Scientist: The target is the transcriptional coactivator p15 (PC4) C-terminal domain-containing protein from Lacibacter: MSSNSFHIMVETKTKGKFRMEVEHYYSSAQVERFKIKGKNDRYILMEKRLDLKRQPWKVTKVDINTSNYQEAAMALRDMQDAIDSYLNQKGNKKEP

The starting nanobody, numbered sequentially along its chain, is: EVQLVESGGGLVQAGGSLRLSCVASGIDVEFEILAWYRQPPGNERDWVATIIDEVTLYADSVKGRFTVSRDNAKNTLYLQMNSLEPEDTATYYCWDKDDGIWGQGTLVTVSS

This is the structural model for those sequences.
């Protein structure tokens, strides 16, 4: 596991909780980018704009197998919230 | 108050095309996770398509035939349905993920 990889827990209404590996693969003063790993080397890409206060998250790619599309779409905000929670704990600083 | 109003449903022959609209108020379609679902007669509601930011996702049964899009200036979500089949007959609903709000639905009937 690289130093920039971590796990999040995502809860769905139909499948319960599941663990996803996340790679924080890019960081700058303006943007951070994350790869959320799925099965068979498939993944979701997201970025968070650090210069925006409202709606800083953007989903830039969803590449997962078809059996997971509906559940992934329903859980995208939960994934963002889980990444935010992880980063807030790790940073030990106030977050907006 | 968040409201979603679907329109554009009707009777169409198999092989035909139809465009559904979902006009939103109380939210900005540009920033929401929005979806189309459908409920065939006597069946449960099935997911059809989702749009979020720059990404569109489709159920296998409609992939290549249906296209979801939005017009942010009109605050409207669209579903373009091509190559329609009788199995596409259903009431179609738009849905906002964050609010959990559904529209009233618009009926699409595809005749052979």
């Amino acid at each position: 596991m690289s130093s920039n990889s971590f796990h999040i827990m995502v809860e769905t209404k139909t499948k319960g909780k599941f663990r996803m590996e996340v790679e924080h693969y890019y960081s700058s003063a303006q943007v951070e980018r994350f790869k959320i790993k799925g099965k068979n080397d498939r993944y979701i890409l997201m970025e968070k704009r650090l210069d925006l206060k409202r709606q800083p998250w953007k989903v830039t790619k969803v590449d997962i197998n078809t059996s997971n599309y509906q559940e992934a779409a329903m859980a995208l905000r939960d994934m963002q919230d889980a990444i935010d929670s992880y980063l807030n704990q790790k940073g030990n600083k106030k977050e907006p | 108050e968040v409201q979603l109003v679907e329109s554009g449903g009707g009777l169409v022959q198999a092989g035909g095309s139809l465009r559904l609209s979902c006009v939103a108020s109380g939210i900005d379609v540009e920033f929401e996770i929005l979806a189309w679902y459908r409920q065939p007669p006597g069946n449960e509601r099935d997911w059809v398509a989702t749009i979020i930011d720059e990404v569109t996702l489709y159920a296998d049964s409609v992939k290549g035939r249906f296209t979801v899009s939005r017009d942010n200036a009109k605050n409207t979500l669209y579903l373009q349905m091509n190559s329609l089949e009788p199995e596409d007959t259903a009431t179609y609903y738009c849905w906002d993920k964050d609010d959990g709000i559904w529209g009233q639905g618009t009926l699409v009937t595809v005749s052979s």

Colleague: Every structure and binding effect we discuss is computed rather than measured.

Scientist: Does D53E in the nanobody improve binding, or is it a liability?

Colleague: It's a predicted liability. In CDR2, Asp53 rests against the target's Lys58 and hydrogen-bonds to the backbone of its Val59. Glutamate keeps the charge, but the candidate has no reliable bound position. The extra methylene may misplace the group that makes that bond.

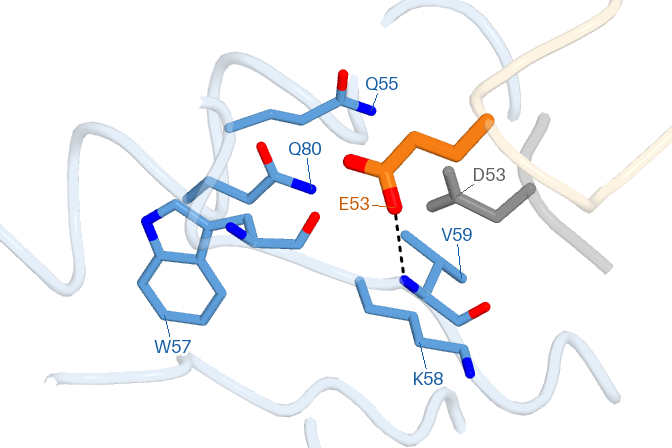
D53E beside target Trp57, Lys58 and Val59, with the old side chain gray, the new one orange and target residues blue. Each close-up shows one of several predicted models, with close polar atoms joined by dashes; the text goes by what most predictions agree on, which may be fewer bonds.

Scientist: Is the binder improved by I33L, T50S and L57I together?

Colleague: It appears not; predicted binding worsens. In the baseline, still the starting design, Ile33 touches target Arg77, Thr50 meets target Ala73, and Leu57 lies against target Val62 and Tyr69. These conservative changes may loosen the fit along the target's helix, but the new placement is uncertain and none can be blamed individually.

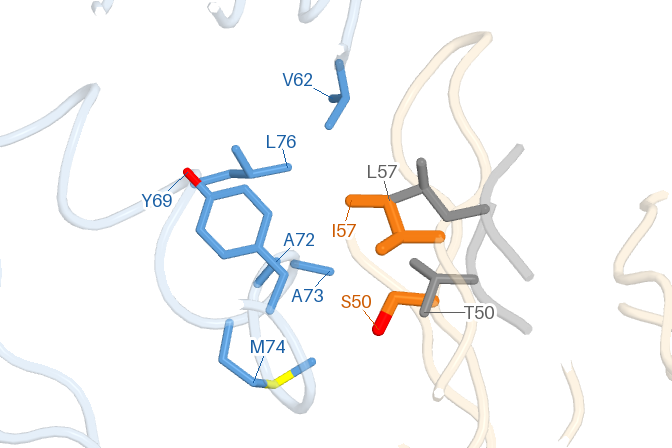
L57I and T50S near target Val62, Tyr69 and Ala73.

Scientist: What does D28I do to the strength of the complex?

Colleague: It's predicted to weaken it. Asp28, in CDR1, has no consistent contact with the target, yet with isoleucine there the nanobody cannot be placed with confidence. The contacts don't explain this result.

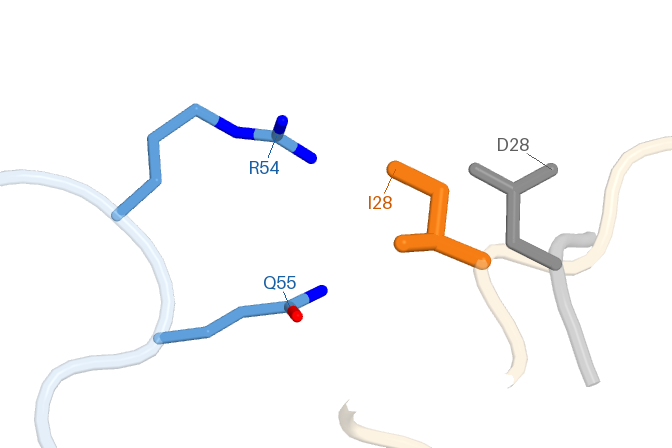
D28I overlaid on the baseline's pose, with target Arg54 and Gln55.

Scientist: How would you categorise I52L with E54D and K97F: affinity-enhancing, reducing or neutral?

Colleague: Affinity-reducing, by prediction. The baseline's Ile52 sits against target Val59 and Leu76, its Glu54 forms a salt bridge with target Lys58, and its Lys97, in CDR3, leans on target Met74. Altered branching, a shorter acid or a bulky ring could each disturb these contacts, but the candidate's geometry is too uncertain to say which.

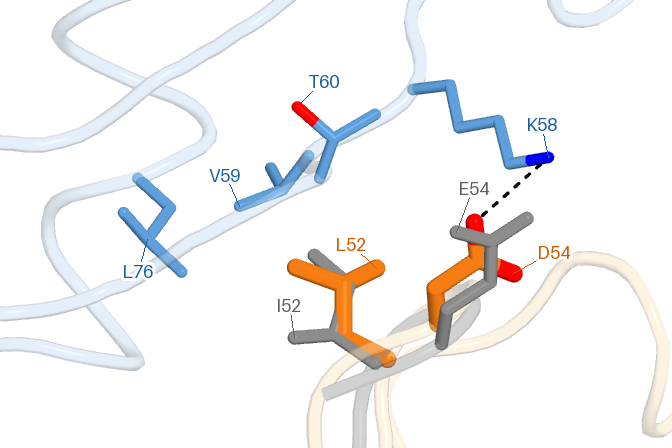
E54D and I52L with target Lys58, Val59, Thr60 and Leu76.

Scientist: Is the combination of I33M, L57I and Y58I enhancing, neutral or detrimental for affinity?

Colleague: Neutral in the predictions, so it isn't kept. Binder Met33 retains the contact with target Arg77 and adds Ala73 and Met74, while binder Ile57 retains target Val62 and Tyr69 and adds Ala73. However, binder Tyr58's faint contact with target Tyr69 disappears, and binder Ile52 loses target Leu76. Gains and losses may cancel.

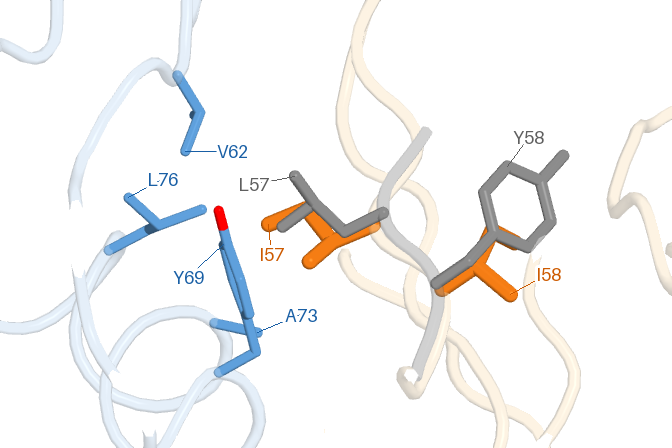
L57I and Y58I beside target Val62, Tyr69, Ala73 and Leu76.

Scientist: True or false: I52Y strengthens binding.

Colleague: False; modelled binding gets weaker. Ile52 offers a compact hydrocarbon surface to target Val59 and Leu76, on a strand and a helix respectively. With tyrosine, no convincing complex emerges, perhaps because the ring is too large for that space.

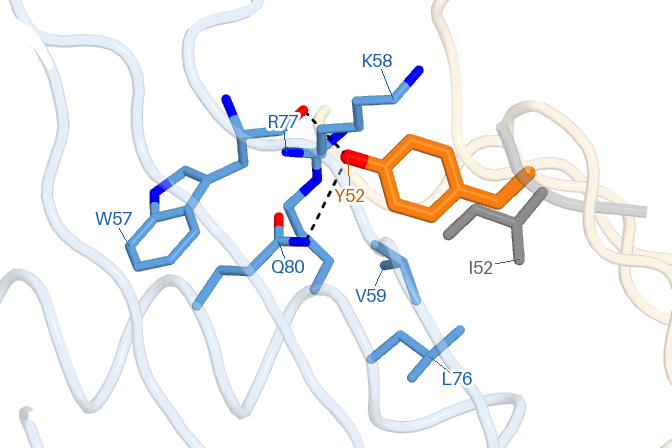
I52Y among target Val59, Leu76, Arg77 and Gln80.

Scientist: Do I33E, E54Y and V55M together help binding, or are they a liability?

Colleague: A liability, as computed. The baseline's Val55 lies along the target strand from Val59 to Val62, with Glu54 paired to target Lys58 and Ile33 against target Arg77. An acid near that arginine might seem attractive, but no dependable arrangement supports the pairing. The lost salt bridge or the longer methionine could also matter.

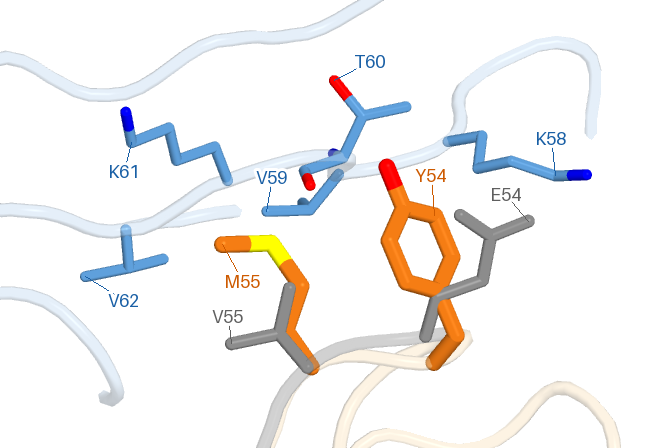
V55M and E54Y superimposed on the baseline's pose, along target Lys58 to Val62.

Scientist: Is the binder improved by I33L, E54Y and V55L?

Colleague: Apparently not; expected binding worsens. Leucines keep the binder hydrophobic where it met target Arg77 and the strand, yet its placement is again doubtful. This candidate shares E54Y with the previous one, removing an acid beside target Lys58, but neither isolates that change.

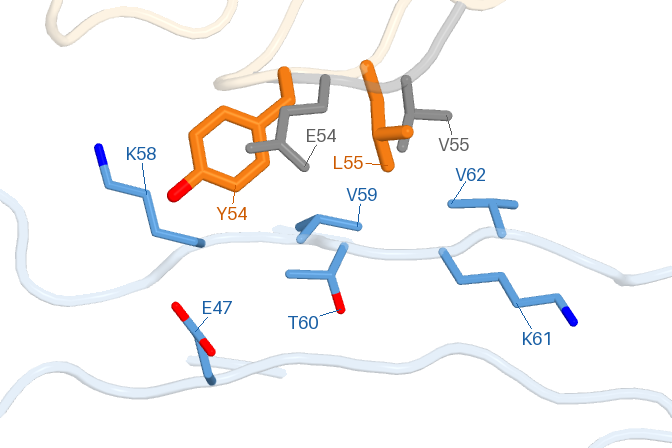
V55L and E54Y with target Glu47 and Lys58 to Val62.

Scientist: What does E54R alone do to the strength of the complex?

Colleague: It weakens it in the prediction. The acid that paired with target Lys58 becomes a positive side chain, and the binding mode becomes unclear. Repulsion from the lysine is a plausible cause.

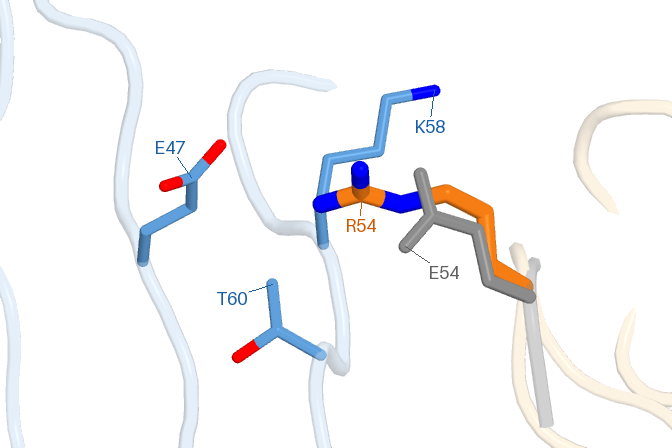
E54R near target Glu47, Lys58 and Thr60.

Scientist: Would you call I52E affinity-enhancing, reducing or neutral?

Colleague: It's predicted to be affinity-reducing. Ile52's partners, target Val59 and Leu76, are nonpolar and cannot compensate a carboxylate for leaving water. That probably explains why this candidate finds no well-defined fit.

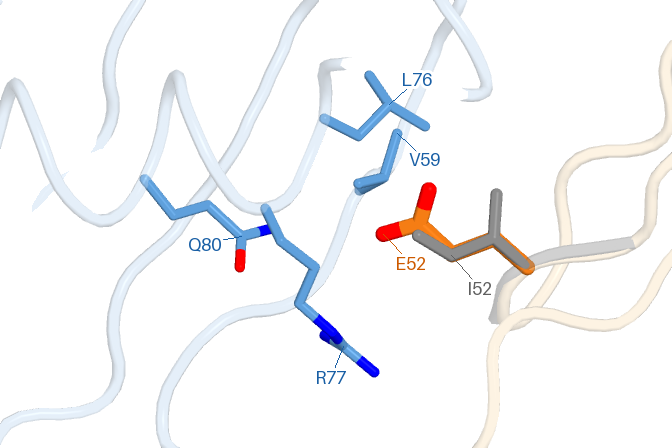
I52E laid onto the baseline's pose, with target Val59, Leu76, Arg77 and Gln80.

Scientist: Classify F31N, I52G and D53E together: enhancing, neutral or detrimental?

Colleague: Detrimental to computed affinity. In CDR1, Phe31 touches Gln55 on a target loop and has a backbone hydrogen bond with target Arg77. The candidate removes that ring, strips the side chain facing target Val59 and Leu76, and repeats the unfavorable D53E. Its position is unresolved, and the effects can't be separated.

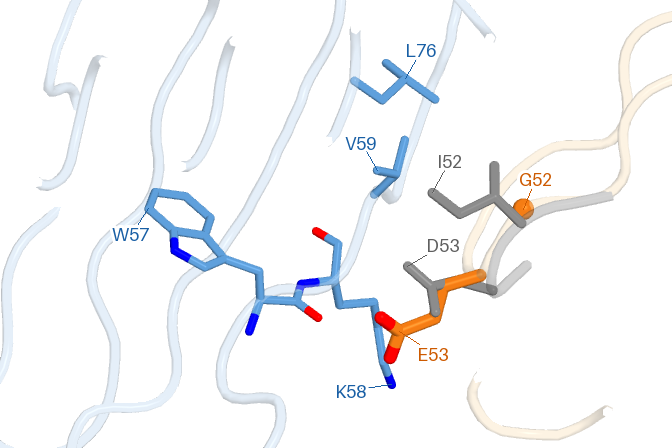
D53E and I52G overlaid on the baseline's pose, beside target Lys58, Val59 and Leu76.

Scientist: True or false: combining D28I, F31Y and K97Q strengthens binding.

Colleague: True, predicted binding improves greatly, and this becomes the baseline. Ile28 grazes target Arg54. Tyr31 keeps phenylalanine's contacts and also rests against that arginine. Gln97 still touches target Met74, and now hydrogen-bonds to the backbone of target Ala73 and Met74, a role that suits a neutral amide. Elsewhere, binder Ile33 gains target Leu76, and the salt bridge to target Lys58 passes from binder Glu54 to Asp53.

No single change can take the credit. Since D28I was unfavorable alone, it may depend on the others or simply be outweighed by them.

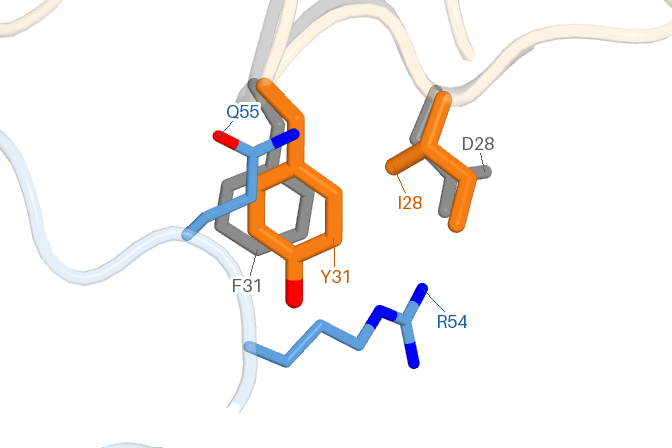
F31Y and D28I beside target Arg54 and Gln55.

Scientist: On that baseline, is V55G an improvement or a liability?

Colleague: A large predicted liability. Glycine removes the side chain lying along target Val59 to Val62, and no trustworthy complex remains. Valine favors an extended backbone while glycine is flexible, so both packing and CDR2's shape may suffer.

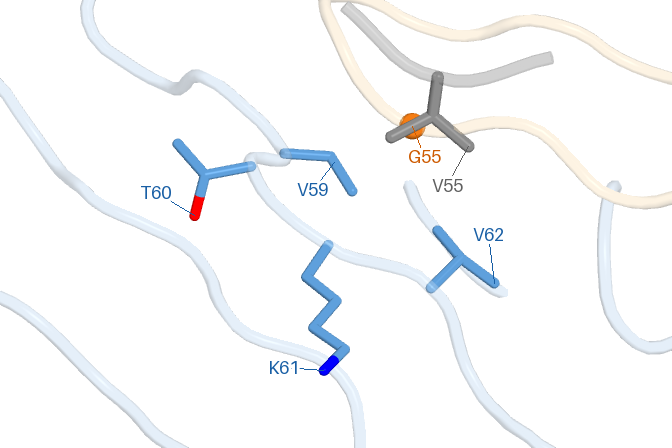
V55G alongside target Val59, Thr60, Lys61 and Val62.

Scientist: Is the binder improved by L57Q?

Colleague: It appears not; modelled binding is far worse. Leu57 spans Val62 on the target's strand and Tyr69 on its helix. Glutamine is similar in size but leaves the docking uncertain, suggesting that a polar amide suits this hydrophobic patch poorly.

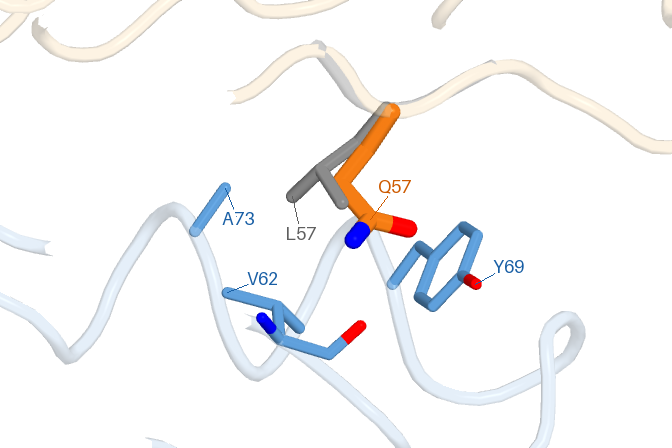
L57Q superimposed on the baseline's pose, with target Val62, Tyr69 and Ala73.

Scientist: What do T50W, D53R and D98E do to the strength of the complex?

Colleague: They're predicted to weaken it sharply. Tryptophan may crowd target Ala73 where Thr50 fitted, arginine reverses a charge paired with target Lys58, and glutamate lengthens the acid that formed a salt bridge with target Arg77. Without a credible bound structure, any of these could be responsible.

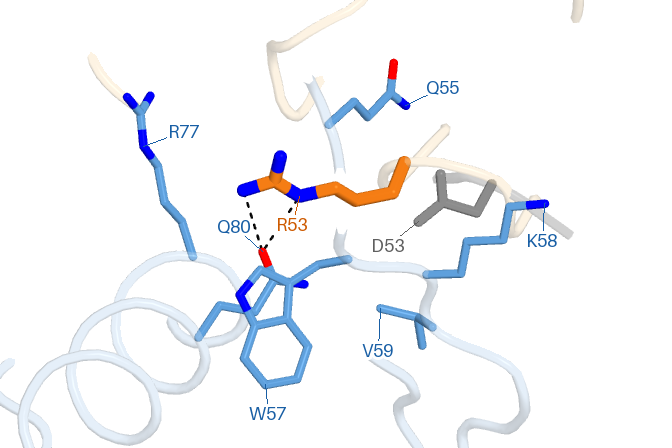
D53R near target Trp57, Lys58, Val59 and Arg77.

Scientist: Which category fits D53Q: affinity-enhancing, reducing or neutral?

Colleague: Strongly affinity-reducing, as computed. The baseline's Asp53 both pairs with target Lys58 and bonds to the backbone of target Val59, whereas glutamine gives no settled placement. Glutamate was also unfavorable despite keeping the charge, so aspartate's short reach probably matters.

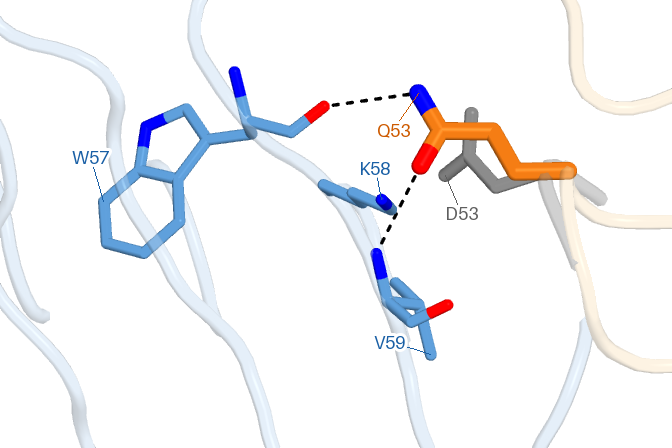
D53Q with target Trp57, Lys58 and Val59.

Scientist: Is the effect of I52V on affinity enhancing, neutral or detrimental?

Colleague: Enhancing in the predictions, so it joins the baseline. Val52 keeps target Val59 but loses Leu76, and binder Asp53 loses its salt bridge while still touching target Lys58. Those losses don't explain a gain. Possibly a smaller side chain that remains branched and hydrophobic lets CDR2 sit more comfortably.

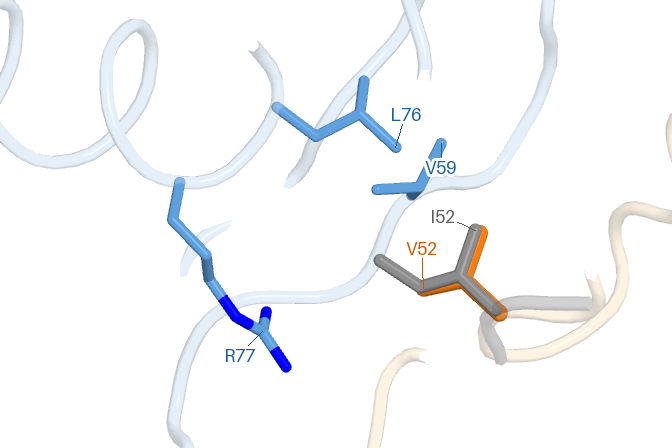
I52V beside target Val59, Leu76 and Arg77.

Scientist: True or false: D53Y, L57Y and D98Y together strengthen binding.

Colleague: False; predicted binding gets much weaker. Tyrosines replace the short acids facing target Lys58 and Arg77, and the leucine against target Val62 and Tyr69. The candidate has no clear seat on the target, plausibly through both lost charge and added bulk.

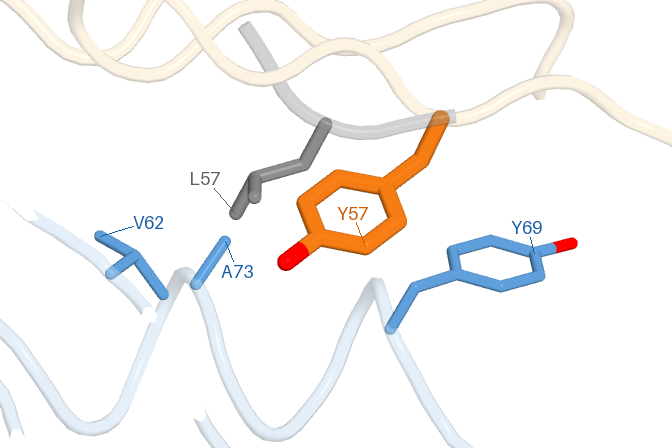
L57Y near target Val62, Tyr69 and Ala73.

Scientist: Which design comes out best overall?

Colleague: The one carrying D28I, F31Y, I52V and K97Q, with a confidently modelled interface and far better predicted binding than the start: EVQLVESGGGLVQAGGSLRLSCVASGIIVEYEILAWYRQPPGNERDWVATIVDEVTLYADSVKGRFTVSRDNAKNTLYLQMNSLEPEDTATYYCWDQDDGIWGQGTLVTVSS

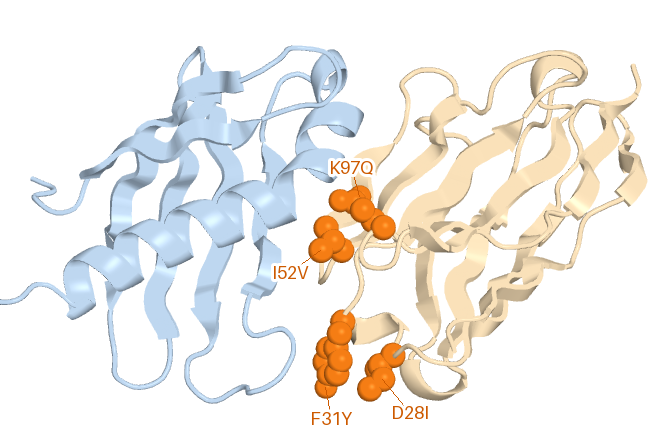
The whole final complex, with the target pale blue, the binder pale orange and side chains that differ from the start as orange spheres.

Scientist: So what does this target want from a binder?

Colleague: Along the target's strand, the predictions favor compact side chains in CDR2. That means hydrophobic Val52 against target Val59, Val55 along target Val59 to Val62, and Leu57 between target Val62 and Tyr69, where isoleucine is tolerated in one combination. Position 53 favors aspartate, touching target Lys58 and bonding to the Val59 backbone. A salt bridge to that lysine appears dispensable, since the best design has none.

On the helix, the favored design sets Ile33 against target Leu76 and Arg77, Trp47 against target Tyr69 and Gln70, Thr50 against target Ala73, and Trp95 against target Met74. Polar links run from Asp60 to target Thr66, Gln97 to the target's Ala73 backbone, and Asp98 to target Arg77, while Tyr31 meets Gln55 on the target's loop. None of these binder positions is changed alone, so their individual preferences are less certain.

The predictions argue against a large ring or an acid at binder position 52, longer side chains at 53, arginine at 54, glycine at 55 and a polar amide at 57. They favor a close match of size and polarity over simply adding contacts.